# A nanobody against a bacterial putative addiction module antidote protein

This site posed a problem of mixed chemistry. Its largely helical surface placed aliphatic and aromatic side chains among many acidic ones, with a lysine and a histidine nearby. A binder had to cover nonpolar surface without stripping water from charged groups that it could not then satisfy.

The target, a putative addiction module antidote protein from bacteria, had this sequence: MTLKTKPYEFAQHVETEEDIREYLTAFLEEDGAQGFIDALGHLAKKKGMTEVARSAGVSRQNLYRTLTANGNPSFVTVNKVVKALGCELVIA

The starting nanobody was: QVQLVESGGGLVQAGGSLRLSCAASERTSSIYSMGWFRQAPGKEREFVAAIDWPFDITDYADSVKGRFTISRDNNKNTISLQMNSLKPEDTAVYYCAASTRLIRLRSRELYAHWGQGTQVTVSS

Structure prediction before any mutation:
Amino acid sequence: MTLKTKPYEFAQHVETEEDIREYLTAFLEEDGAQGFIDALGHLAKKKGMTEVARSAGVSRQNLYRTLTANGNPSFVTVNKVVKALGCELVIA
Amino acid sequence: QVQLVESGGGLVQAGGSLRLSCAASERTSSIYSMGWFRQAPGKEREFVAAIDWPFDITDYADSVKGRFTISRDNNKNTISLQMNSLKPEDTAVYYCAASTRLIRLRSRELYAHWGQGTQVTVSS
Repeated sequence: MTLKTKPYEFAQHVETEEDIREYLTAFLEEDGAQGFIDALGHLAKKKGMTEVARSAGVSRQNLYRTLTANGNPSFVTVNKVVKALGCELVIA
Repeated sequence: QVQLVESGGGLVQAGGSLRLSCAASERTSSIYSMGWFRQAPGKEREFVAAIDWPFDITDYADSVKGRFTISRDNNKNTISLQMNSLKPEDTAVYYCAASTRLIRLRSRELYAHWGQGTQVTVSS
């Protein structure tokens, strides 16, 4: 039996809506609202803050200011960003 | 299947240093994150440090921050944990973990792939 030593390919992109949902859900469940906001920030930066702002209909400066560590975006902003990422908030 | 191979454990005096390494092998999916957890006798496996590739984020447990440094080598698909200023309370089996999905780095239960562990013993 020959051991494989070839390098693994590492993910450079976030590809699926399911990944986004699970990521956001995990932070919300474990770290509450602040965790959810932090996770939104990670996703928005990766997708492109300018594109997220345009899609969400909010200013780019607002997103940079509020979707960071210790940020406090309005719920309206949060909802618009979630939709811009391809997800929806629902009450189960 | 992701297979993880740890190395670098051993016995060291308090105040000393060790460097752990973990290599991922066998390509089945892209790796999103890798990290280190540790388990001392009679205790739960706890988070030590982790890194993800999509966001280039590193995270550390408070108990090791400033003493341990996680680093990665994208060309070799490995991570290392440099452990400095070791204390007796750092004695544990250290496990490498990996995920092929985007996850919260601190959440032990979200890592689907684990190494066999390497013993680190810090004596005084």

Residues are numbered sequentially along each chain, without an antibody numbering scheme. All structures and binding outcomes were computed, and none was measured in the laboratory. A script chose the mutations, and each step was compared with the working design, meaning the best one up to that point.

## Step 1: P54->V

The binder's P54, in CDR2, made a backbone hydrogen bond to target K46. With valine in its place, predicted affinity rose sharply, and the variant became the working design.

V54 kept that bond and also rested against target H13, while CDR1 gave up some contacts with target Y8 and A11. The new packing may have helped, as may releasing the loop from proline's rigid ring.

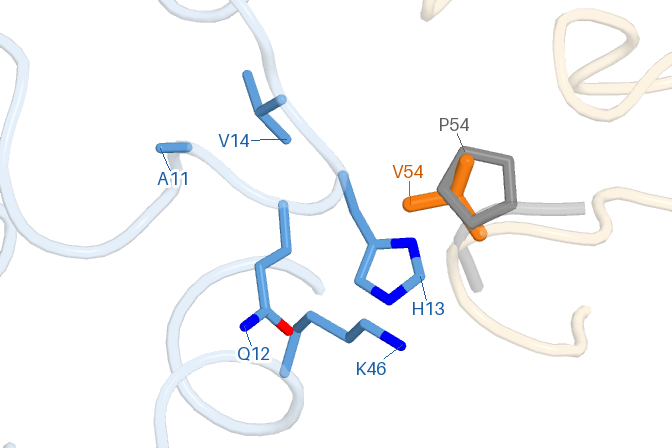
P54->V near target A11, H13, V14 and K46, with the old side chain in gray, the new one in orange and target residues in blue. Dashes in these pictures mark polar contacts in a single prediction; the discussion ignores those that don't recur across predictions.

## Step 2: S107->K

In the binder's CDR3, S107 only grazed target E30. Lysine there made predicted binding much weaker, and the mutation was dropped.

The complex could not be modelled with confidence. A positive charge beside a glutamate looks attractive, so the contacts offered no explanation for the loss.

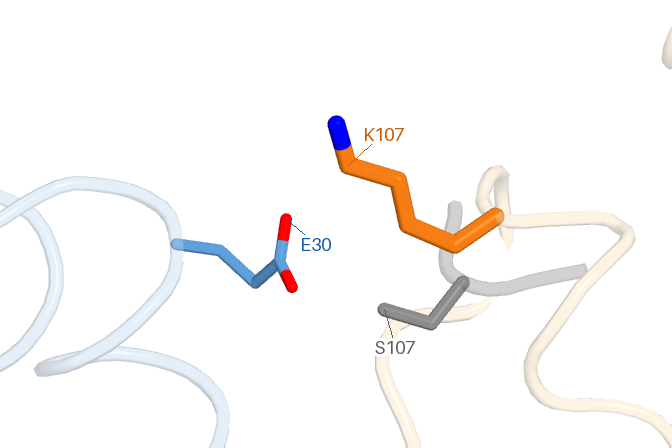
S107->K beside target E30.

## Step 3: R101->Q

The binder's R101, also in CDR3, formed a salt bridge with target E22. Predicted affinity fell steeply on changing it to glutamine, so arginine stayed.

No reliable binding mode emerged. Glutamine can donate hydrogen bonds, but it is shorter and neutral, and probably could not replace a charged partner for this acidic patch.

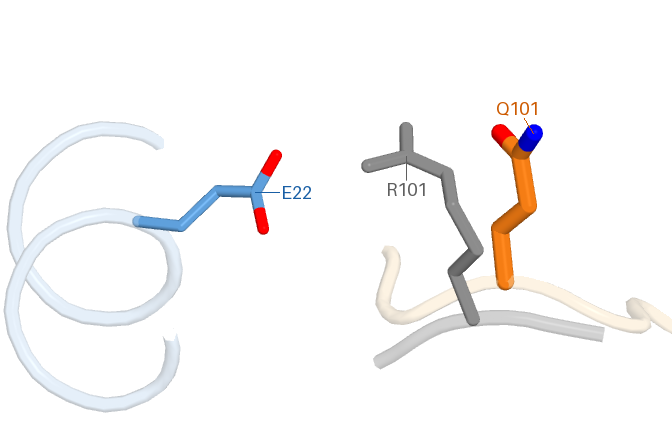
R101->Q beside target E22.

## Step 4: Y32->I and V54->W

The binder's Y32, in CDR1, lay against target H13 and hydrogen-bonded to its backbone. V54 also touched H13 and held the backbone bond to target K46. Together, the mutations gave stronger predicted binding, and both entered the working design.

The nanobody shifted on the target. W54 spread over target A11, V14, E15 and K46, kept the backbone bond and added a hydrogen bond to E15. I32 only brushed V14, and binder R101 gained a salt bridge with target D19. The broad indole ring plausibly suited this partly polar surface, but the gain could not be assigned to either mutation alone.

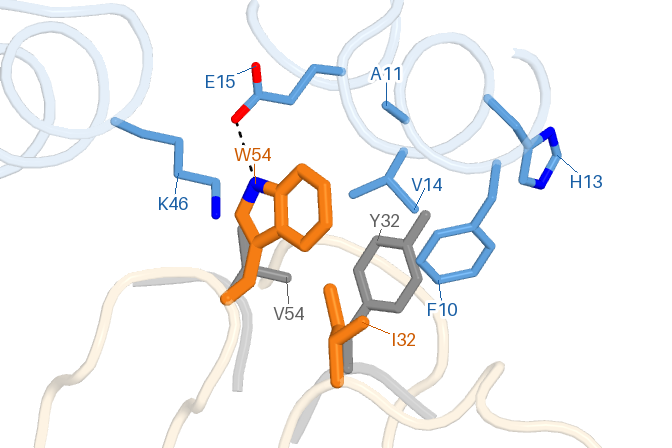
Y32->I and V54->W near target A11, H13, V14, E15 and K46.

## Step 5: F55->Y and L102->K

The binder's F55, in CDR2, nestled against target Y23, H42, L43 and K46, while L102, in CDR3, covered target V14, E15 and Y23. The double mutant was predicted to bind far more weakly and was set aside.

Y55 kept the old neighbors and hydrogen-bonded to target E15, and K102 formed a salt bridge with target D19. However, the nanobody moved, leucine's packing disappeared, and binder R101 and W54 lost target D19 and A11, respectively. The new polar contacts apparently did not repay these losses, though each mutation's share was unresolved.

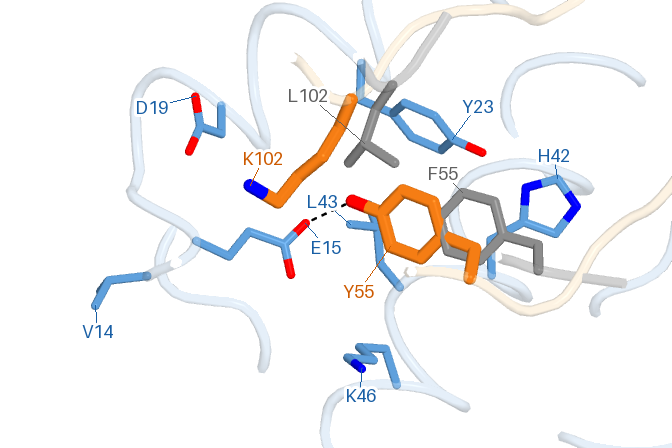
F55->Y and L102->K among target V14, E15, D19, Y23, H42, L43 and K46.

## Step 6: I32->K

The binder's I32 had only a glancing contact with target V14. Predicted affinity fell with lysine, and isoleucine was retained.

K32 found no lasting partner on the target. Elsewhere in the binder, W54 lost target A11 and L102 lost V14, suggesting that position 32 influenced how the neighboring loops sat.

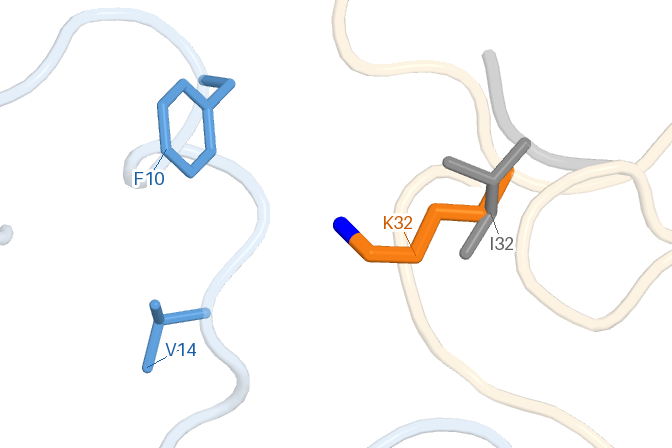
I32->K near target F10 and V14.

## Step 7: R101->N

By now, binder R101 formed salt bridges with both target D19 and E22. Asparagine brought a large drop in predicted affinity and was not kept.

The placement of the nanobody became uncertain. As with glutamine, a neutral amide seemed a poor substitute for arginine's charge and reach.

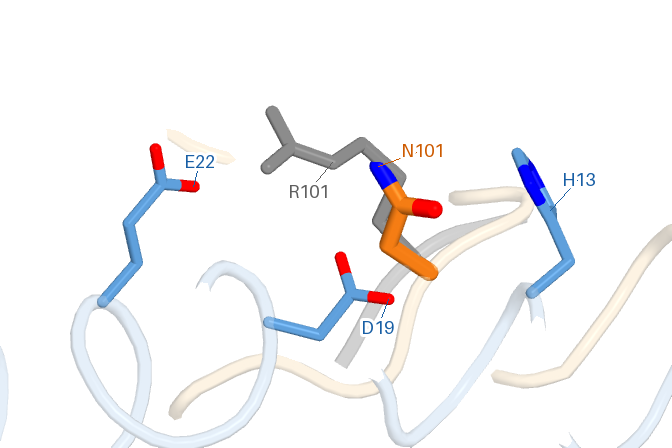
R101->N near target D19 and E22, with the variant laid onto the earlier design's pose.

## Step 8: F55->W

The binder's F55 sat against target Y23, H42, L43 and K46. With tryptophan there, predicted binding was much weaker, so phenylalanine remained.

There was no dependable structure to inspect. The larger ring may have been too bulky for a space that suited a phenyl group.

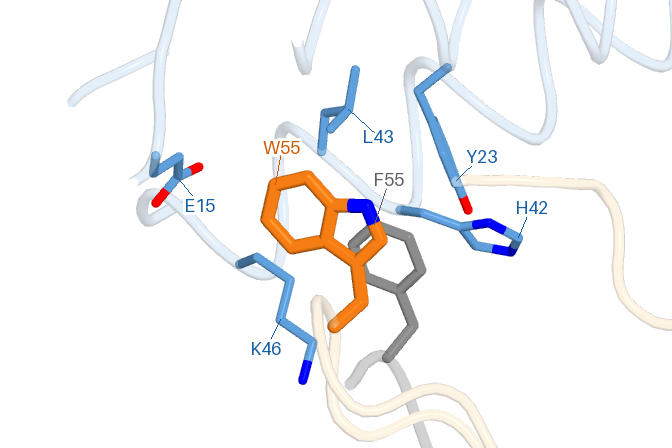
F55->W among target E15, Y23, H42, L43 and K46.

## Step 9: W54->F and I57->S

The binder's W54 covered target A11, V14, E15 and K46, hydrogen-bonding to E15 and, through the backbone, to K46. Farther along CDR2, I57 leaned on target H42. The pair of mutations lowered predicted affinity, and neither was adopted.

F54 kept its packing on E15 and K46 and the backbone bond, but lost A11, V14 and the hydrogen bond to E15. S57 had no persistent target contact. Reduced surface coverage was a plausible cause, although this step could not separate the two positions.

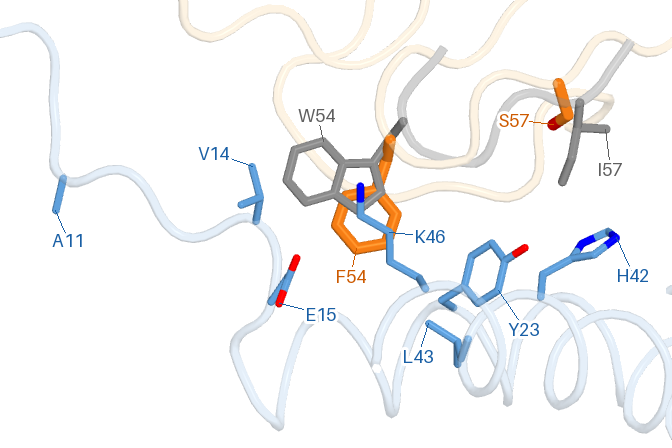
W54->F and I57->S near target A11, V14, E15, H42 and K46.

## Step 10: W54->Y

Here the binder's W54, with its contacts to target A11, V14, E15 and K46, was changed alone. Predicted affinity was essentially unchanged with tyrosine, and the working design kept tryptophan.

Y54 made the same reduced set of contacts as F54, so tryptophan's extra packing and its hydrogen bond to E15 appeared dispensable. This pointed toward I57->S as a cause of the previous loss, although the difference between phenylalanine and tyrosine could also have mattered.

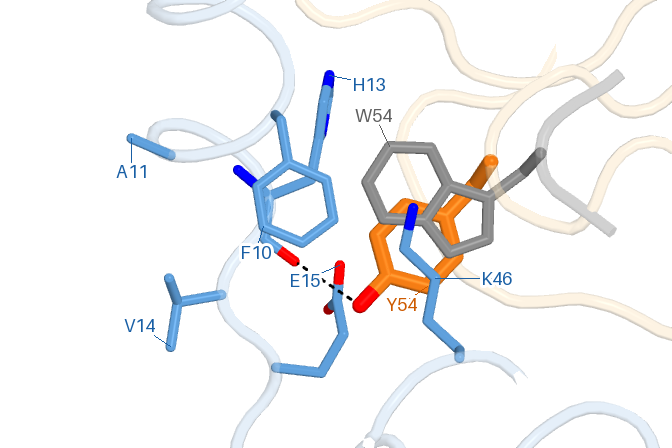
W54->Y near target A11, V14, E15 and K46.

## Step 11: S29->K

The binder's S29, in CDR1, had no regular contact with the target. Lysine left predicted binding about the same and was not carried forward.

K29 likewise stayed clear of the target. Extra positive charge apparently offered little without an acidic partner within reach.

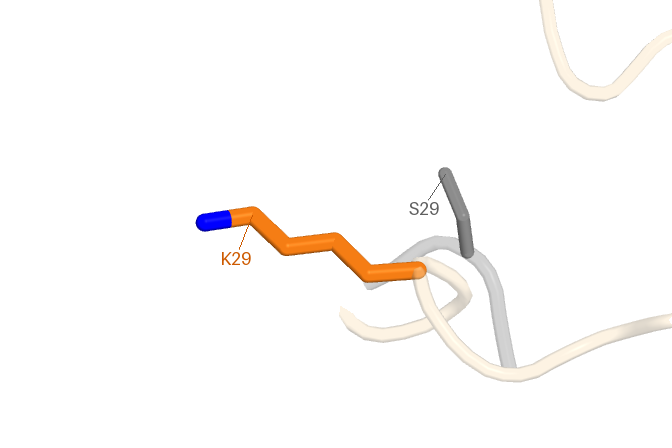
S29->K, with no target residue close enough to be drawn.

## Step 12: L102->Q

The binder's L102 lay across target V14, E15 and Y23. Replacing it with glutamine sharply reduced predicted affinity, and leucine stayed.

The variant had no well-defined position on the target. Glutamine is similar in size but costlier to remove from water, so the valine and tyrosine surfaces probably needed a nonpolar partner.

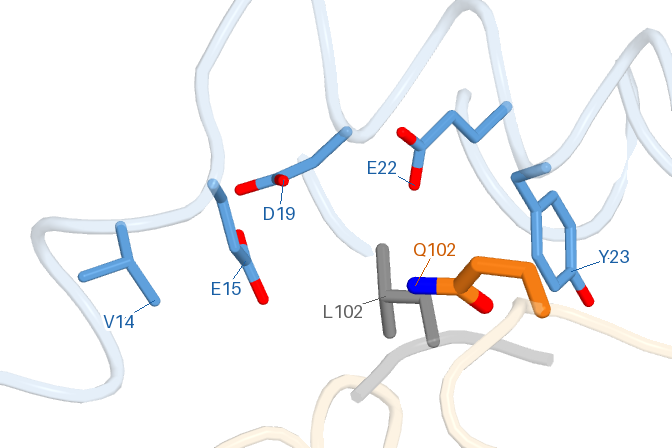
L102->Q near target V14, E15, D19 and Y23.

## Step 13: F55->H

The phenyl ring of binder F55 contacted target Y23, H42, L43 and K46. Predicted binding was weaker with histidine, which was discarded.

In a shifted complex, H55 hydrogen-bonded to target E15 and packed against E15 and K46, leaving Y23, H42 and L43. Binder I32 and W54 picked up target H13, but W54 lost A11 and E15. A smaller, more polar ring seemed unable to hold the place that phenylalanine had filled.

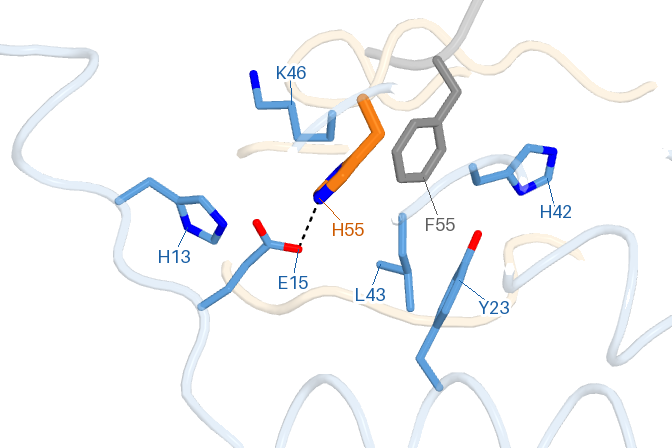
F55->H near target E15, Y23, H42, L43 and K46.

## Step 14: L110->D

The binder's L110, in CDR3, made only slight contact with target A26. Predicted affinity dropped heavily with aspartate, so the working design stood.

No trustworthy complex was obtained, and so light a contact did not explain the result. Aspartate may have been repelled by the acidic surface, where binder E109 already lay close to target E30, or leucine may have supported the loop's shape.

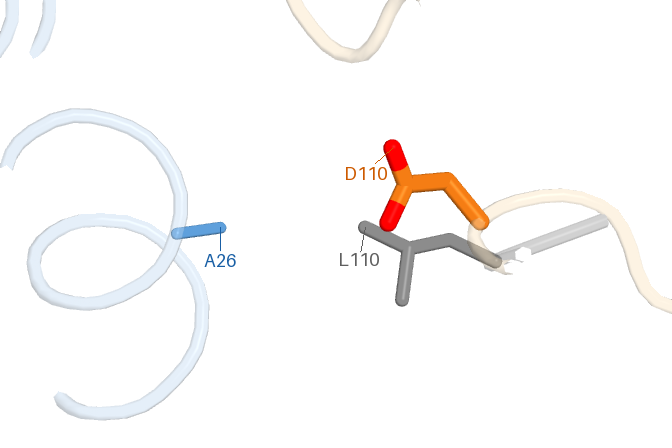
L110->D near target A26, with the variant laid onto the earlier design's pose.

## Step 15: R101->I

The binder's R101, paired with target D19 and E22, was next changed to isoleucine. The result was far weaker predicted binding, and arginine again remained.

The binding arrangement could not be predicted reliably. Isoleucine offers carboxylates neither charge nor side-chain hydrogen bonds. Together with the amide variants, this suggested that the position depended on a long, positively charged side chain.

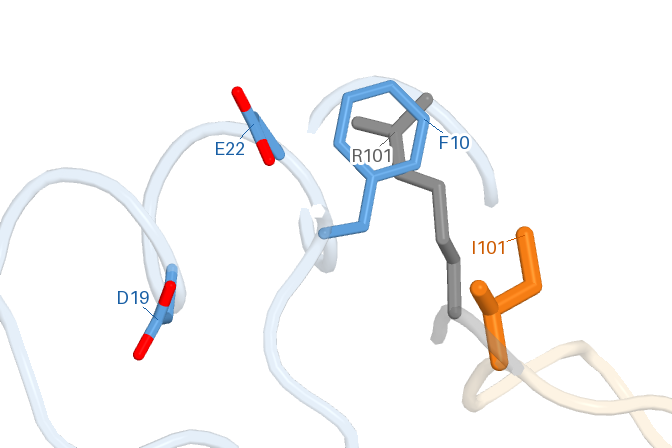
R101->I near target F10, D19 and E22.

## Step 16: R104->K

The binder's R104, in CDR3, stretched along target A26, F27 and E30 and formed a salt bridge with D31. Predicted affinity declined with lysine, and the mutation was not taken up.

K104 preserved those contacts and added a salt bridge with E30, to which binder S107 also gained a hydrogen bond. The contacts therefore did not account for the decline. Arginine's flat guanidinium group may have fitted this surface better than lysine's compact ammonium group.

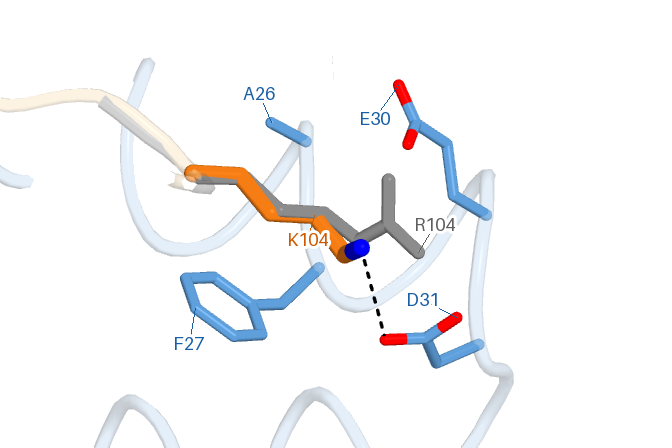
R104->K against target A26, F27, E30 and D31.

## Step 17: L102->K and R104->Y

The binder's L102 packed against target V14, E15 and Y23, while R104 lay along target A26, F27 and E30 and paired with D31. Changing both made predicted binding much weaker, and neither mutation was kept.

The nanobody repositioned, and K102 touched only E15. Y104 contacted F27, E30 and D31, with a hydrogen bond to D31 replacing the salt bridge. Binder W54 lost target A11 and E15. Both the lost nonpolar packing and the lost charge pairing could have contributed.

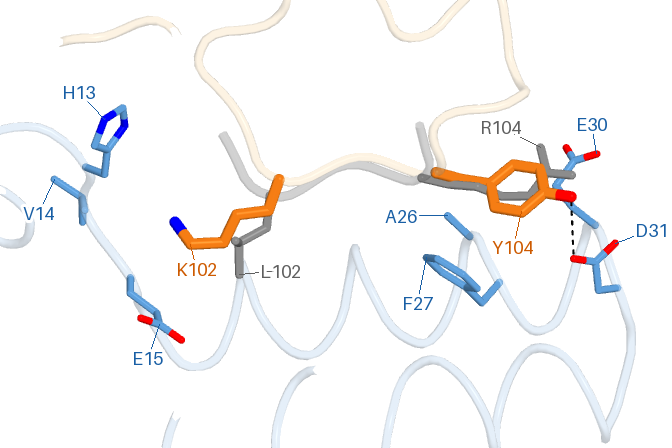
L102->K and R104->Y near target V14, E15, A26, F27, E30 and D31.

## The resulting design

The best design overall came from step 4. It differed from the start by Y32->I and P54->W, the latter reached through valine. Its predicted binding was far stronger than that of the starting nanobody, and its interface was modelled with confidence.

Its sequence was: QVQLVESGGGLVQAGGSLRLSCAASERTSSIISMGWFRQAPGKEREFVAAIDWWFDITDYADSVKGRFTISRDNNKNTISLQMNSLKPEDTAVYYCAASTRLIRLRSRELYAHWGQGTQVTVSS

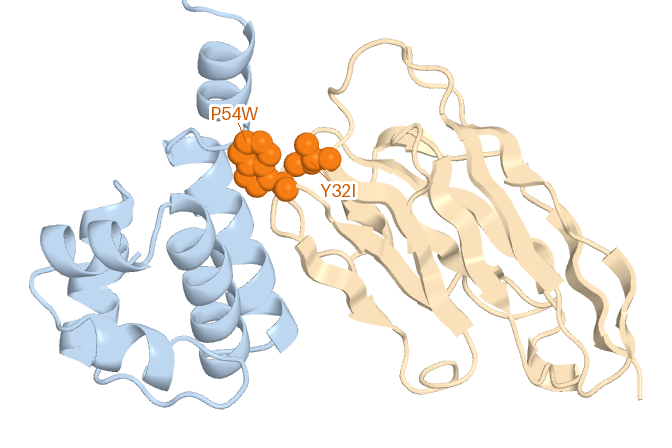
The whole final complex, with the target in pale blue, the binder in pale orange and the side chains that differ from the start as orange spheres.

## What this target wanted from a binder

The predictions favored a nonpolar core flanked by arginines, supplied by CDR2 and CDR3. Binder position 55 did best with phenylalanine against target Y23, H42, L43 and K46, and position 102 with leucine over target V14, E15 and Y23. Arginine was preferred at binder position 101, facing target D19 and E22, and at 104, running along target A26, F27 and E30 to D31. Even lysine fell short at 104.

Binder position 54 accepted either tryptophan or tyrosine against target E15 and K46, and every residue tried there kept the backbone bond to K46. The case for binder I57 on target H42 was less certain, because it was never changed alone.

The predictions argued against larger or more polar rings at binder position 55, polar residues at 102 and neutral ones at 101. They also disfavored lysine at 32 and 107 and aspartate at 110, although the residues replaced there hardly touched the target. Added salt bridges and hydrogen bonds did not by themselves raise predicted affinity, which was highest when the nonpolar packing and both arginines were preserved.